# Varying a Nanobody Against a Bacterial NAD-Binding Protein

Target, a bacterial NAD-binding protein: MVKLSGNFLIASVIESLGEAMALAEKGGIDRHQYLDILTSTLFGAPIYKTYGALIAERKFQPAGFAAPLGQKDIRLVLAAAEALQVPLPLASLLRDRFLSLLAHGGEELDWSAIGDLPGRDAGLDTITSASSHGFLSARENAR

Starting nanobody, numbered sequentially along the chain: QVQLQESGGGLVQPGGSLRLSCAASGTILSDVIMGWYRQAPGKERELVASILFNGDGNYAESVEGRFTISRDNVKNTLYLQMNSLKPEDTAMYYCRDVASDSWGQGTQVTVSS

Modelled complex:
């Protein structure tokens, strides 16, 4: 339970960072500068620095924790939540994020790649876009 | 500046064991996600095991149950305990700090019958 709920919290941070960066970028703020401001002020914990950097740089390969493993953990936490009658609306959102990522061929990506999906939803150019070469194009552009 | 140095590789018979070490400087292992990766001749580099902030270890299917990732926060050293080694485990093994994309030089593991 502690391991599973901890991984749910990490995935929740990834999601919120992805959403915040997409909002900032659509507002005209460079996402690397945005992350620097966050992590030098209130959000200096290692989890924000690590996953913020991966999302900002779009550096999802090689994976440190593969997306299918993250999907499994979210499925398990939702099953436990149902058995205990604990509503987890955020875990339901994360379930759909992993489904979307994997449907677009993200099996070899680090699970932080779900943090790229908010930008896609907002019309930004991301590695998860509908392009058949989206993942390769994102790596080439991330230089 | 993150620096990583692997050691503990060598030649071993099938069914044998090795323990790999990765000494780290310029980073605090409890603050980062670390991983062990391997590259066999003619193949792409693949994730073998990773360790999350909470010490949770994650493994490739091909090594699950045989390999154990761990860290010693006092020595700032990452470990990979490899048991029941198979010829398919022959590769150059690398440790990596995921956030900084920093890699060690690698240590060779050879499992020959």
């Amino acid at each position: 339970m502690v391991k599973l709920s901890g991984n749910f919290l990490i995935a929740s941070v990834i999601e919120s960072l992805g959403e915040a960066m997409a909002l900032a970028e659509k507002g005209g703020i460079d996402r690397h500068q945005y992350l620097d401001i966050l992590t030098s002020t209130l959000f200096g914990a290692p989890i924000y620095k690590t996953y913020g950097a991966l999302i900002a740089e779009r550096k999802f390969q090689p994976a440190g924790f593969a997306a299918p493993l993250g999907q499994k953990d979210i499925r398990l936490v939702l099953a436990a939540a149902e058995a205990l009658q604990v509503p987890l609306p955020l875990a339901s959102l994360l379930r759909d994020r992993f489904l979307s990522l994997l449907a677009h061929g993200g099996e070899e990506l680090d699970w932080s790649a779900i943090g790229d999906l908010p930008g896609r939803d907002a019309g930004l150019d991301t590695i998860t876009s509908a392009s058949s070469h989206g993942f390769l194009s994102a790596r080439e552009n991330a230089r | 500046q993150v620096q990583l140095q692997e050691s503990g590789g060598g030649l071993v018979q099938p069914g044998g064991s090795l323990r790999l070490s990765c000494a780290a400087s310029g980073t605090i292992l409890s603050d980062v996600i670390m991983g062990w990766y391997r590259q066999a001749p003619g193949k792409e580099r693949e994730l073998v095991a990773s360790i999350l902030f909470n010490g949770d270890g994650n493994y490739a299917e091909s090594v699950e149950g045989r390999f154990t990732i761990s860290r010693d926060n006092v020595k700032n050293t990452l470990y990979l305990q490899m048991n029941s080694l198979k010829p398919e485990d022959t590769a150059m093994y690398y440790c990596r700090d995921v956030a900084s994309d920093s890699w060690g030089q690698g240590t060779q593991v050879t499992v020959s019958s």

Every structure and outcome here reflects a computational prediction of the interface, not a laboratory measurement.

## Variant 1: Phe53Trp

The binder's Phe53, in CDR2, rests against the target's helical residues Pro46, Ile47, Thr50 and Tyr51. Replacing it with tryptophan is predicted to weaken binding. The variant cannot be placed reliably on the target, perhaps because the larger indole overfills a site that suits a phenyl ring.

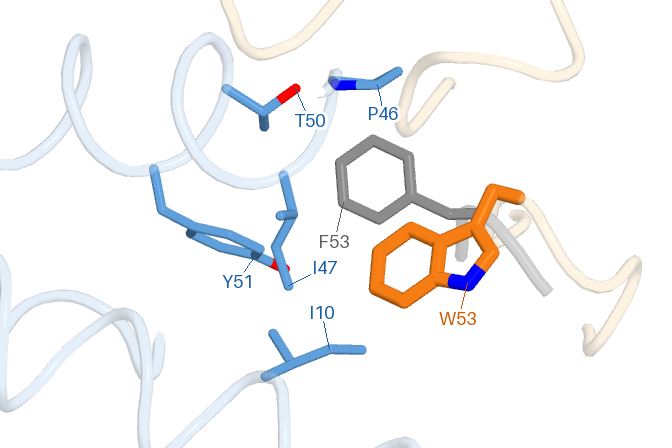
Phe53Trp near target Pro46, Ile47, Thr50 and Tyr51, with the old side chain gray, the new one orange and the target's residues blue. Throughout, dashed lines are the polar contacts of just the one model drawn; some don't hold up in repeat predictions, and the text doesn't count them.

## Variant 2: Val32Leu and Ser50His

Val32 in CDR1 grazes target Thr50, while Ser50 in CDR2 hydrogen-bonds to the backbone of target Gly64. The variant scores below the starting design, and its binding mode is uncertain. Histidine may be too bulky to reproduce serine's bond, although the leucine could also contribute.

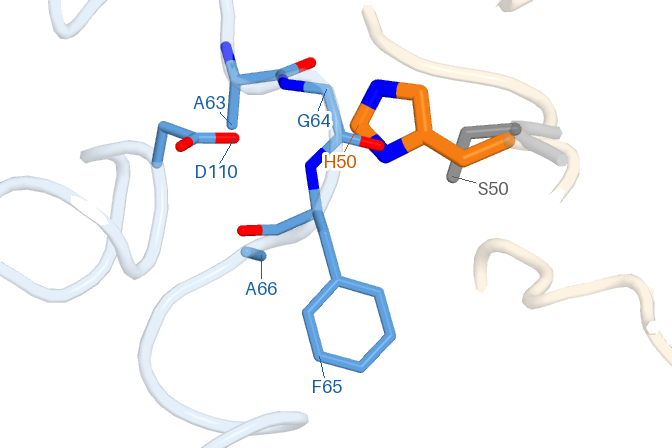
Ser50His, laid onto the earlier design's pose, beside target Ala63, Gly64 and Phe65.

## Variant 3: Asp101Ala

Asp101 in CDR3 makes only marginal contact with target Lys59. With alanine here, the nanobody is a poorer predicted binder and has no dependable pose. So slight a contact hardly explains this; the carboxylate may attract the lysine at a distance or help shape CDR3.

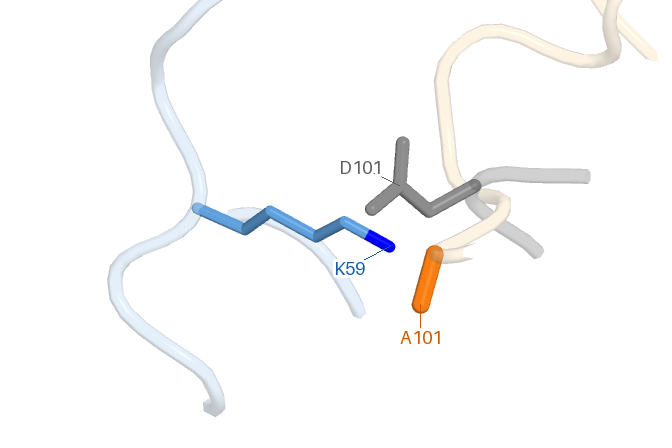
Asp101Ala beside target Lys59.

## Variant 4: Asp31Met and Asn58Trp

Asp31 in CDR1 lies against target Pro46, and Asn58 in CDR2 against target Phe65. Together, the substitutions are predicted to weaken binding. No clear arrangement of the complex emerges. Both replace compact polar groups with larger, greasier ones, and either might crowd the interface.

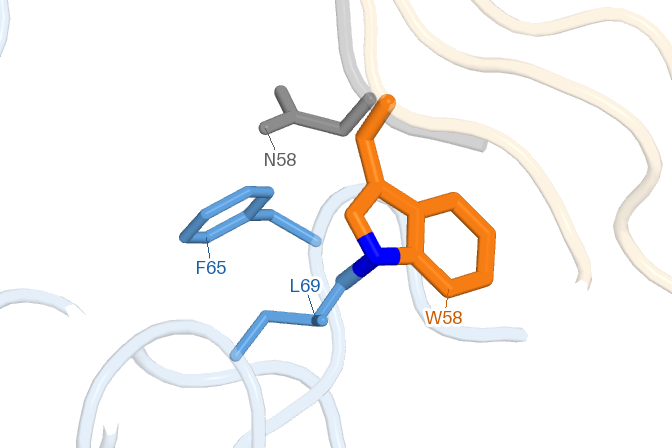
Asn58Trp near target Phe65 and Leu69.

## Variant 5: Asn54Leu and Asn58Ser

Within CDR2, Asn54 brushes target Asn7 and Asn58 meets target Phe65. This variant scores above the starting design and becomes the current lead. The binder's new Leu54 settles against target Gly6, and Ser58 keeps the Phe65 contact, though binder Ile33 loses touch with target Thr50. Glycine leaves an exposed patch on a helix that leucine could usefully cover, but the gain belongs to the pair.

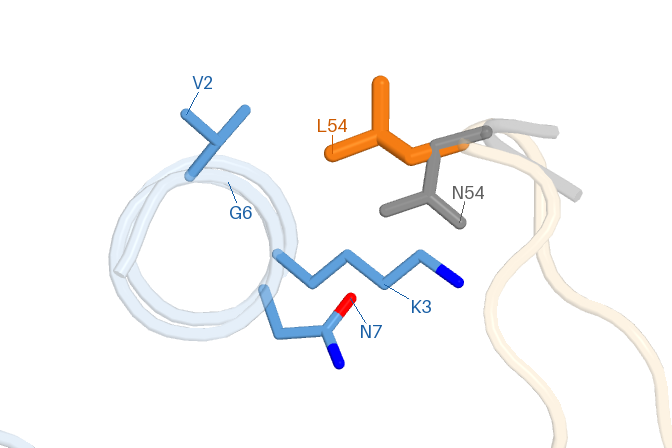
Asn54Leu near target Val2, Lys3, Gly6 and Asn7.

## Variant 6: Ser58Ala and Arg96Leu

Ser58 adjoins target Phe65. Arg96, in CDR3, lies against target Pro62 and hydrogen-bonds to its backbone. The result is a poorer predicted binder than the current lead, with an unresolved pose. Leucine's side chain cannot donate a hydrogen bond, a plausible cause, although serine's hydroxyl disappears at the same time.

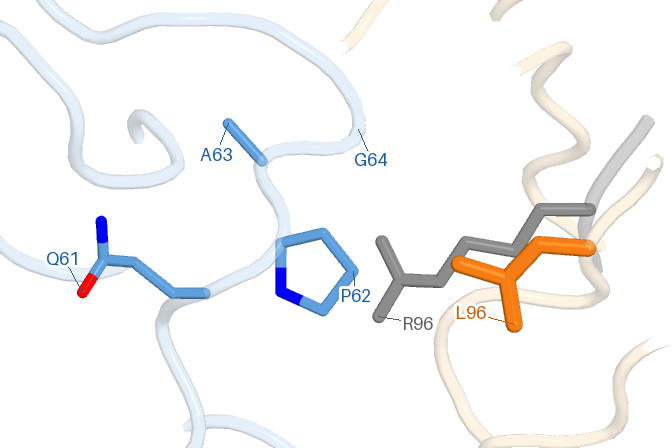
Arg96Leu beside target Gln61, Pro62, Ala63 and Gly64.

## Variant 7: Ile33Val

Ile33 in CDR1 presses against target Tyr51. Shortening it to valine is predicted to strengthen binding, and this variant becomes the current lead. Val33 only skims target Tyr51 and Gly64. Since direct contact diminishes, the benefit may come from letting neighboring residues seat more comfortably.

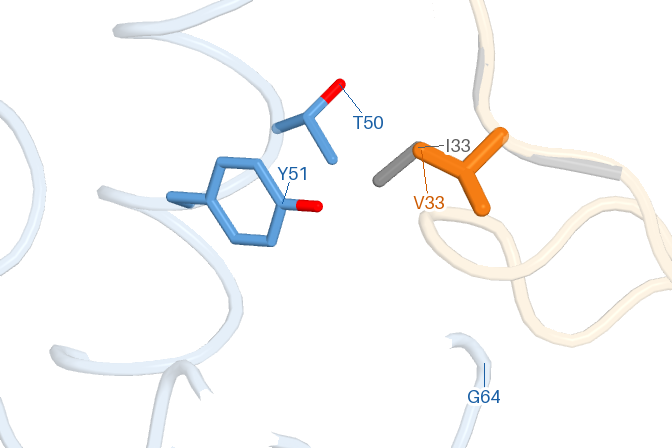
Ile33Val near target Thr50, Tyr51 and Gly64.

## Variant 8: Leu52Tyr and Phe53Tyr

In CDR2, Leu52 contacts target Phe65, and Phe53 nestles among target Pro46, Ile47, Thr50 and Tyr51. The double tyrosine variant scores far below the current lead.

Tyr52 retains the Phe65 contact. Tyr53 still meets Pro46 and Ile47 and forms hydrogen bonds to Thr50 and the Pro46 backbone, but no longer packs with Thr50 or Tyr51. Binder Leu54 also leaves target Gly6, and binder Asp56 loses a hydrogen bond to target Asn7. The tyrosines may shift CDR2, at a cost the new bonds cannot repay.

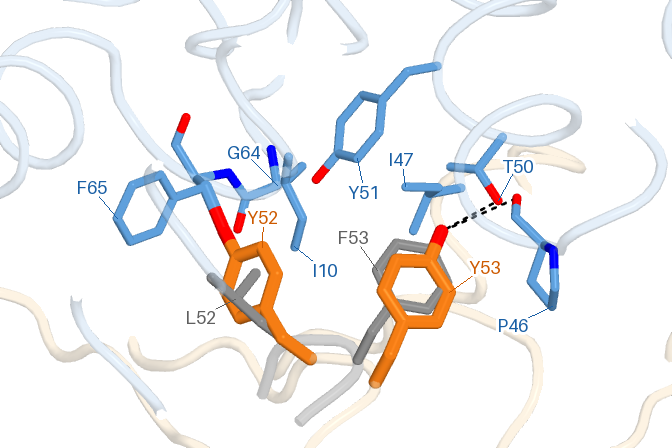
Phe53Tyr and Leu52Tyr among target Pro46, Ile47, Thr50, Tyr51 and Phe65.

## Variant 9: Asp31Tyr and Ser50Val

Asp31 touches target Pro46, and Ser50 bonds to the backbone of target Gly64. These substitutions are predicted to weaken binding greatly, leaving no trustworthy pose. Valine has no hydroxyl to offer the backbone, and tyrosine adds considerable bulk. Both positions have now changed in two unfavorable pairs, but neither is tested alone.

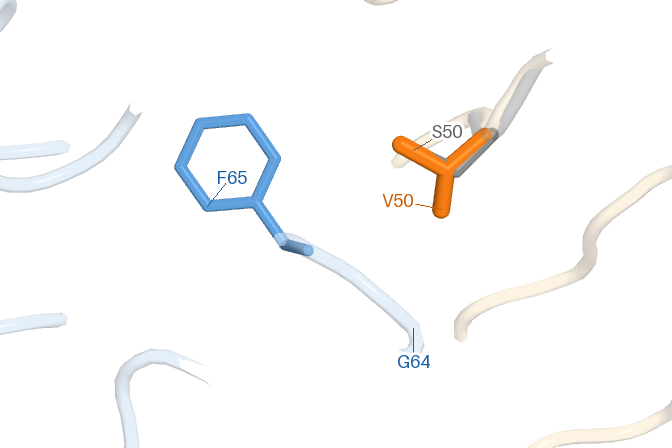
Ser50Val, laid onto the earlier design's pose, beside target Gly64 and Phe65.

## Variant 10: Ser58Tyr and Arg96Glu

Ser58 sits against target Phe65, while Arg96 holds the backbone of target Pro62. This combination is a much poorer predicted binder and cannot be positioned with confidence. Glutamate reverses the charge and cannot donate to a backbone carbonyl, while tyrosine may be too large for position 58.

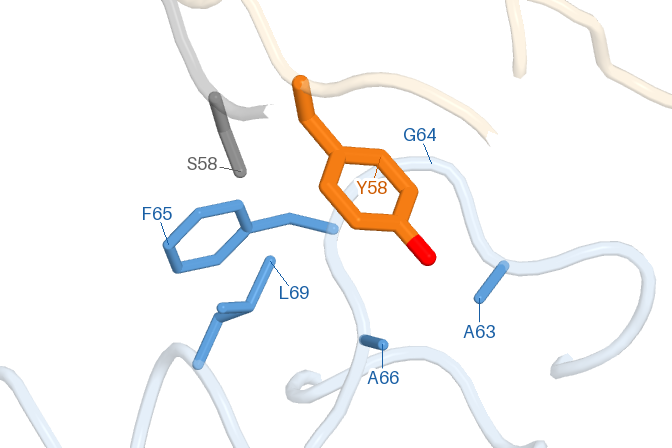
Ser58Tyr near target Gly64, Phe65 and Leu69.

## Variant 11: Arg96Tyr and Val98Ile

Both positions lie in CDR3, with Arg96 bonded to target Pro62 and Val98 against target Gly64. The variant falls far below the current lead in predicted binding.

Tyr96 stays against Pro62 but lacks the hydrogen bond, and Ile98 meets target Leu54 and Asp110 instead of Gly64. Elsewhere, binder Val33 gains contact with target Gly64, and binder Phe53 with target Ile10. This added packing seems not to compensate for the missing backbone bond, though the isoleucine may carry its own cost.

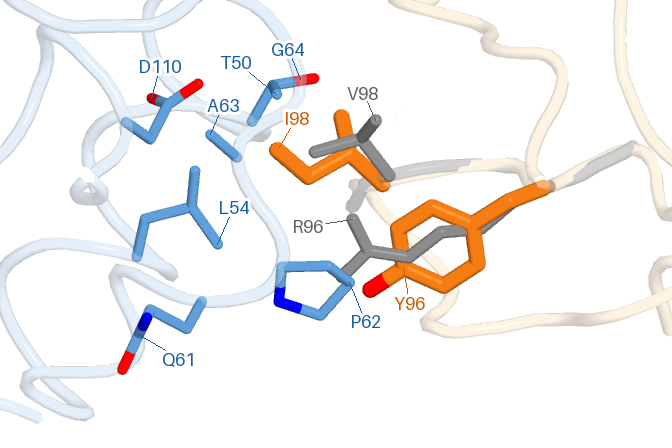
Arg96Tyr and Val98Ile near target Leu54, Pro62, Gly64 and Asp110.

## Variant 12: Val98Phe and Ala99Leu

Val98 rests on target Gly64, and its CDR3 neighbor Ala99 on target Thr50. Enlarging both is predicted to weaken binding sharply. The pose becomes indeterminate, suggesting that this stretch of CDR3 approaches the target too closely to accept so much extra volume.

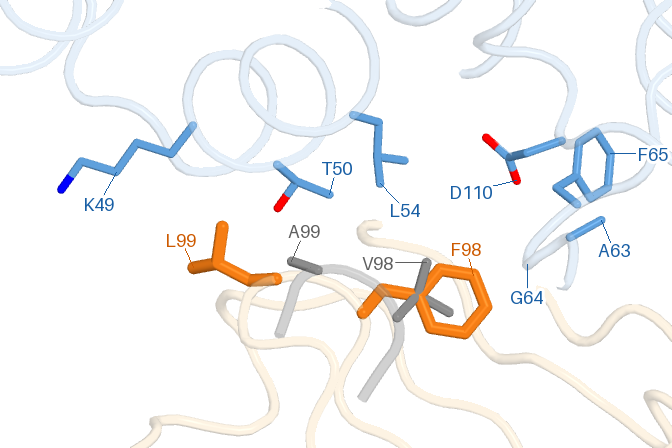
Val98Phe and Ala99Leu near target Thr50, Leu54 and Gly64.

## Variant 13: Asp56His and Gly57Ser

Asp56 in CDR2 contacts target Lys3 and hydrogen-bonds to target Asn7, whereas Gly57 has no consistent partner. The variant scores below the current lead.

His56 keeps a bond to Asn7 and lies against that residue and target Phe65, but leaves Lys3, which now bonds to the backbone of binder Gly55. Ser57 makes no lasting contact. Losing a negative charge near the lysine, or glycine's flexibility in the loop, could account for the decline.

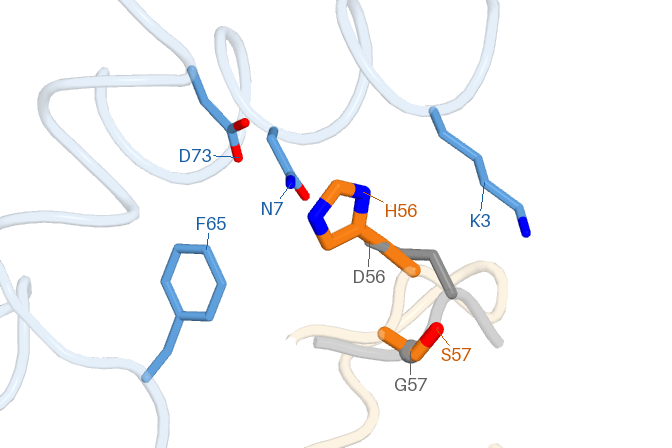
Asp56His and Gly57Ser near target Lys3, Asn7 and Phe65.

## Variant 14: Ala99Gly

The methyl group of Ala99 lies against target Thr50. Removing it gives a better predicted binder, which becomes the current lead. Gly99 only lightly approaches target Thr50 and Ala53, while the binder's framework Leu47 gains contact with target Gly64. Less bulk or a freer backbone may let the nanobody settle closer to the target loop.

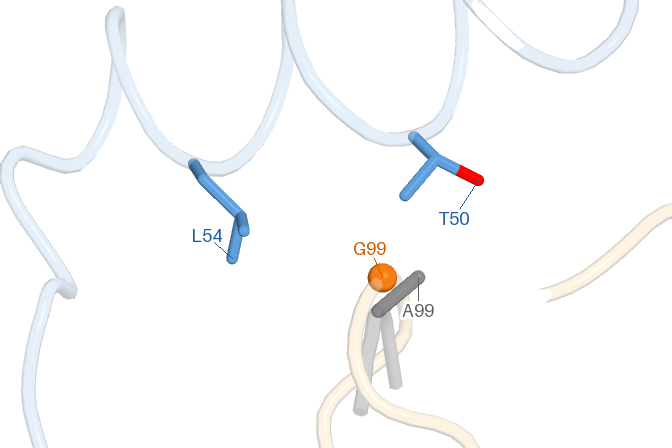
Ala99Gly near target Thr50 and Leu54.

## Variant 15: Gly99Asp

Gly99 has only glancing contact with target Thr50 and Ala53. Aspartate at this position scores far below the current lead. Asp99 hydrogen-bonds to Thr50 and binder Leu52 reaches target Trp111, but binder Leu47 parts from target Gly64. A charged side chain in this tight space probably displaces the nanobody and is costly to strip of water.

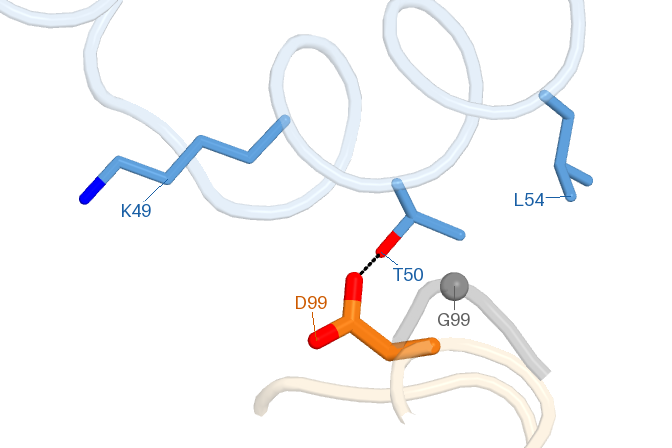
Gly99Asp near target Lys49, Thr50 and Leu54.

## Variant 16: Val32Ala and Ser100Thr

Neither Val32 in CDR1 nor Ser100 in CDR3 maintains contact with the target in the current lead. The pair of substitutions is predicted to strengthen binding and is carried forward. Ala32 and Thr100 likewise have no regular partner, so contacts do not explain the gain; an effect on loop shape is possible.

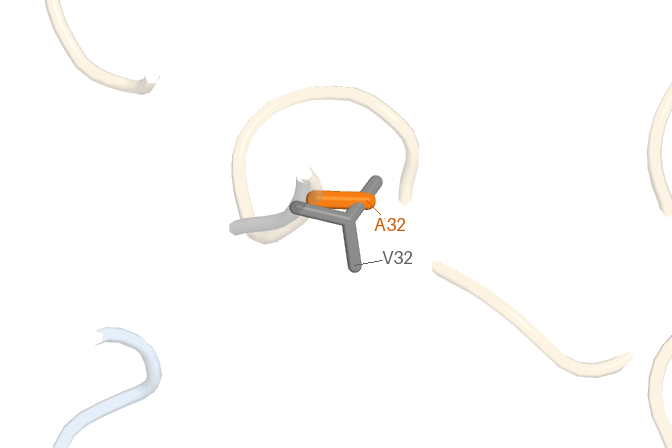
Val32Ala, with no target residue close enough to be drawn.

## The resulting design

Variant 16 is the best design overall, carrying Val32Ala, Ile33Val, Asn54Leu, Asn58Ser, Ala99Gly and Ser100Thr. It is a far better predicted binder than the starting nanobody, although confidence in its modelled interface is only moderate.

Final sequence: QVQLQESGGGLVQPGGSLRLSCAASGTILSDAVMGWYRQAPGKERELVASILFLGDGSYAESVEGRFTISRDNVKNTLYLQMNSLKPEDTAMYYCRDVGTDSWGQGTQVTVSS

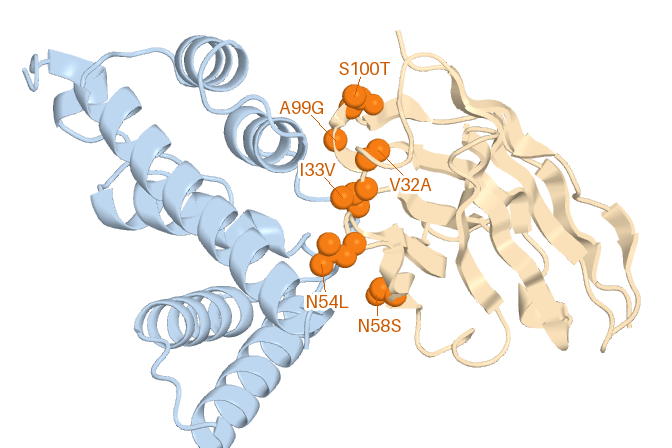
The whole final complex, with the target pale blue, the binder pale orange and the side chains that differ from the start as orange spheres.

## What the predictions favor against this target

The target's loop from Pro62 to Phe65 offers backbone groups for hydrogen bonding. In the final model, binder Arg96 bonds to Pro62, framework Tyr37 to Ala63 and Ser50 to Gly64. Binder Trp103, Leu47, Val98, Leu52 and Ser58 pack around the same loop. The predictions favor keeping arginine at 96 and serine at 50, with modest side chains at 58 and 98, although all evidence at these positions comes from paired substitutions.

On the target's helices, the patch formed by Pro46, Ile47, Thr50 and Tyr51 appears to suit phenylalanine at binder position 53, with Asp31 alongside Pro46. The final design also places a nonpolar leucine at 54 over target Gly6 and an acidic Asp56 beside target Lys3. Single substitutions favor valine over isoleucine at 33, glycine at 99, and retaining Asp101 despite its faint contact.

The changes to avoid are added bulk at closely fitted positions, charge at 99, and loss of the hydrogen bonds to the target loop. New contacts alone do not ensure better predicted binding: this surface seems to favor compact side chains that let the existing interactions seat well.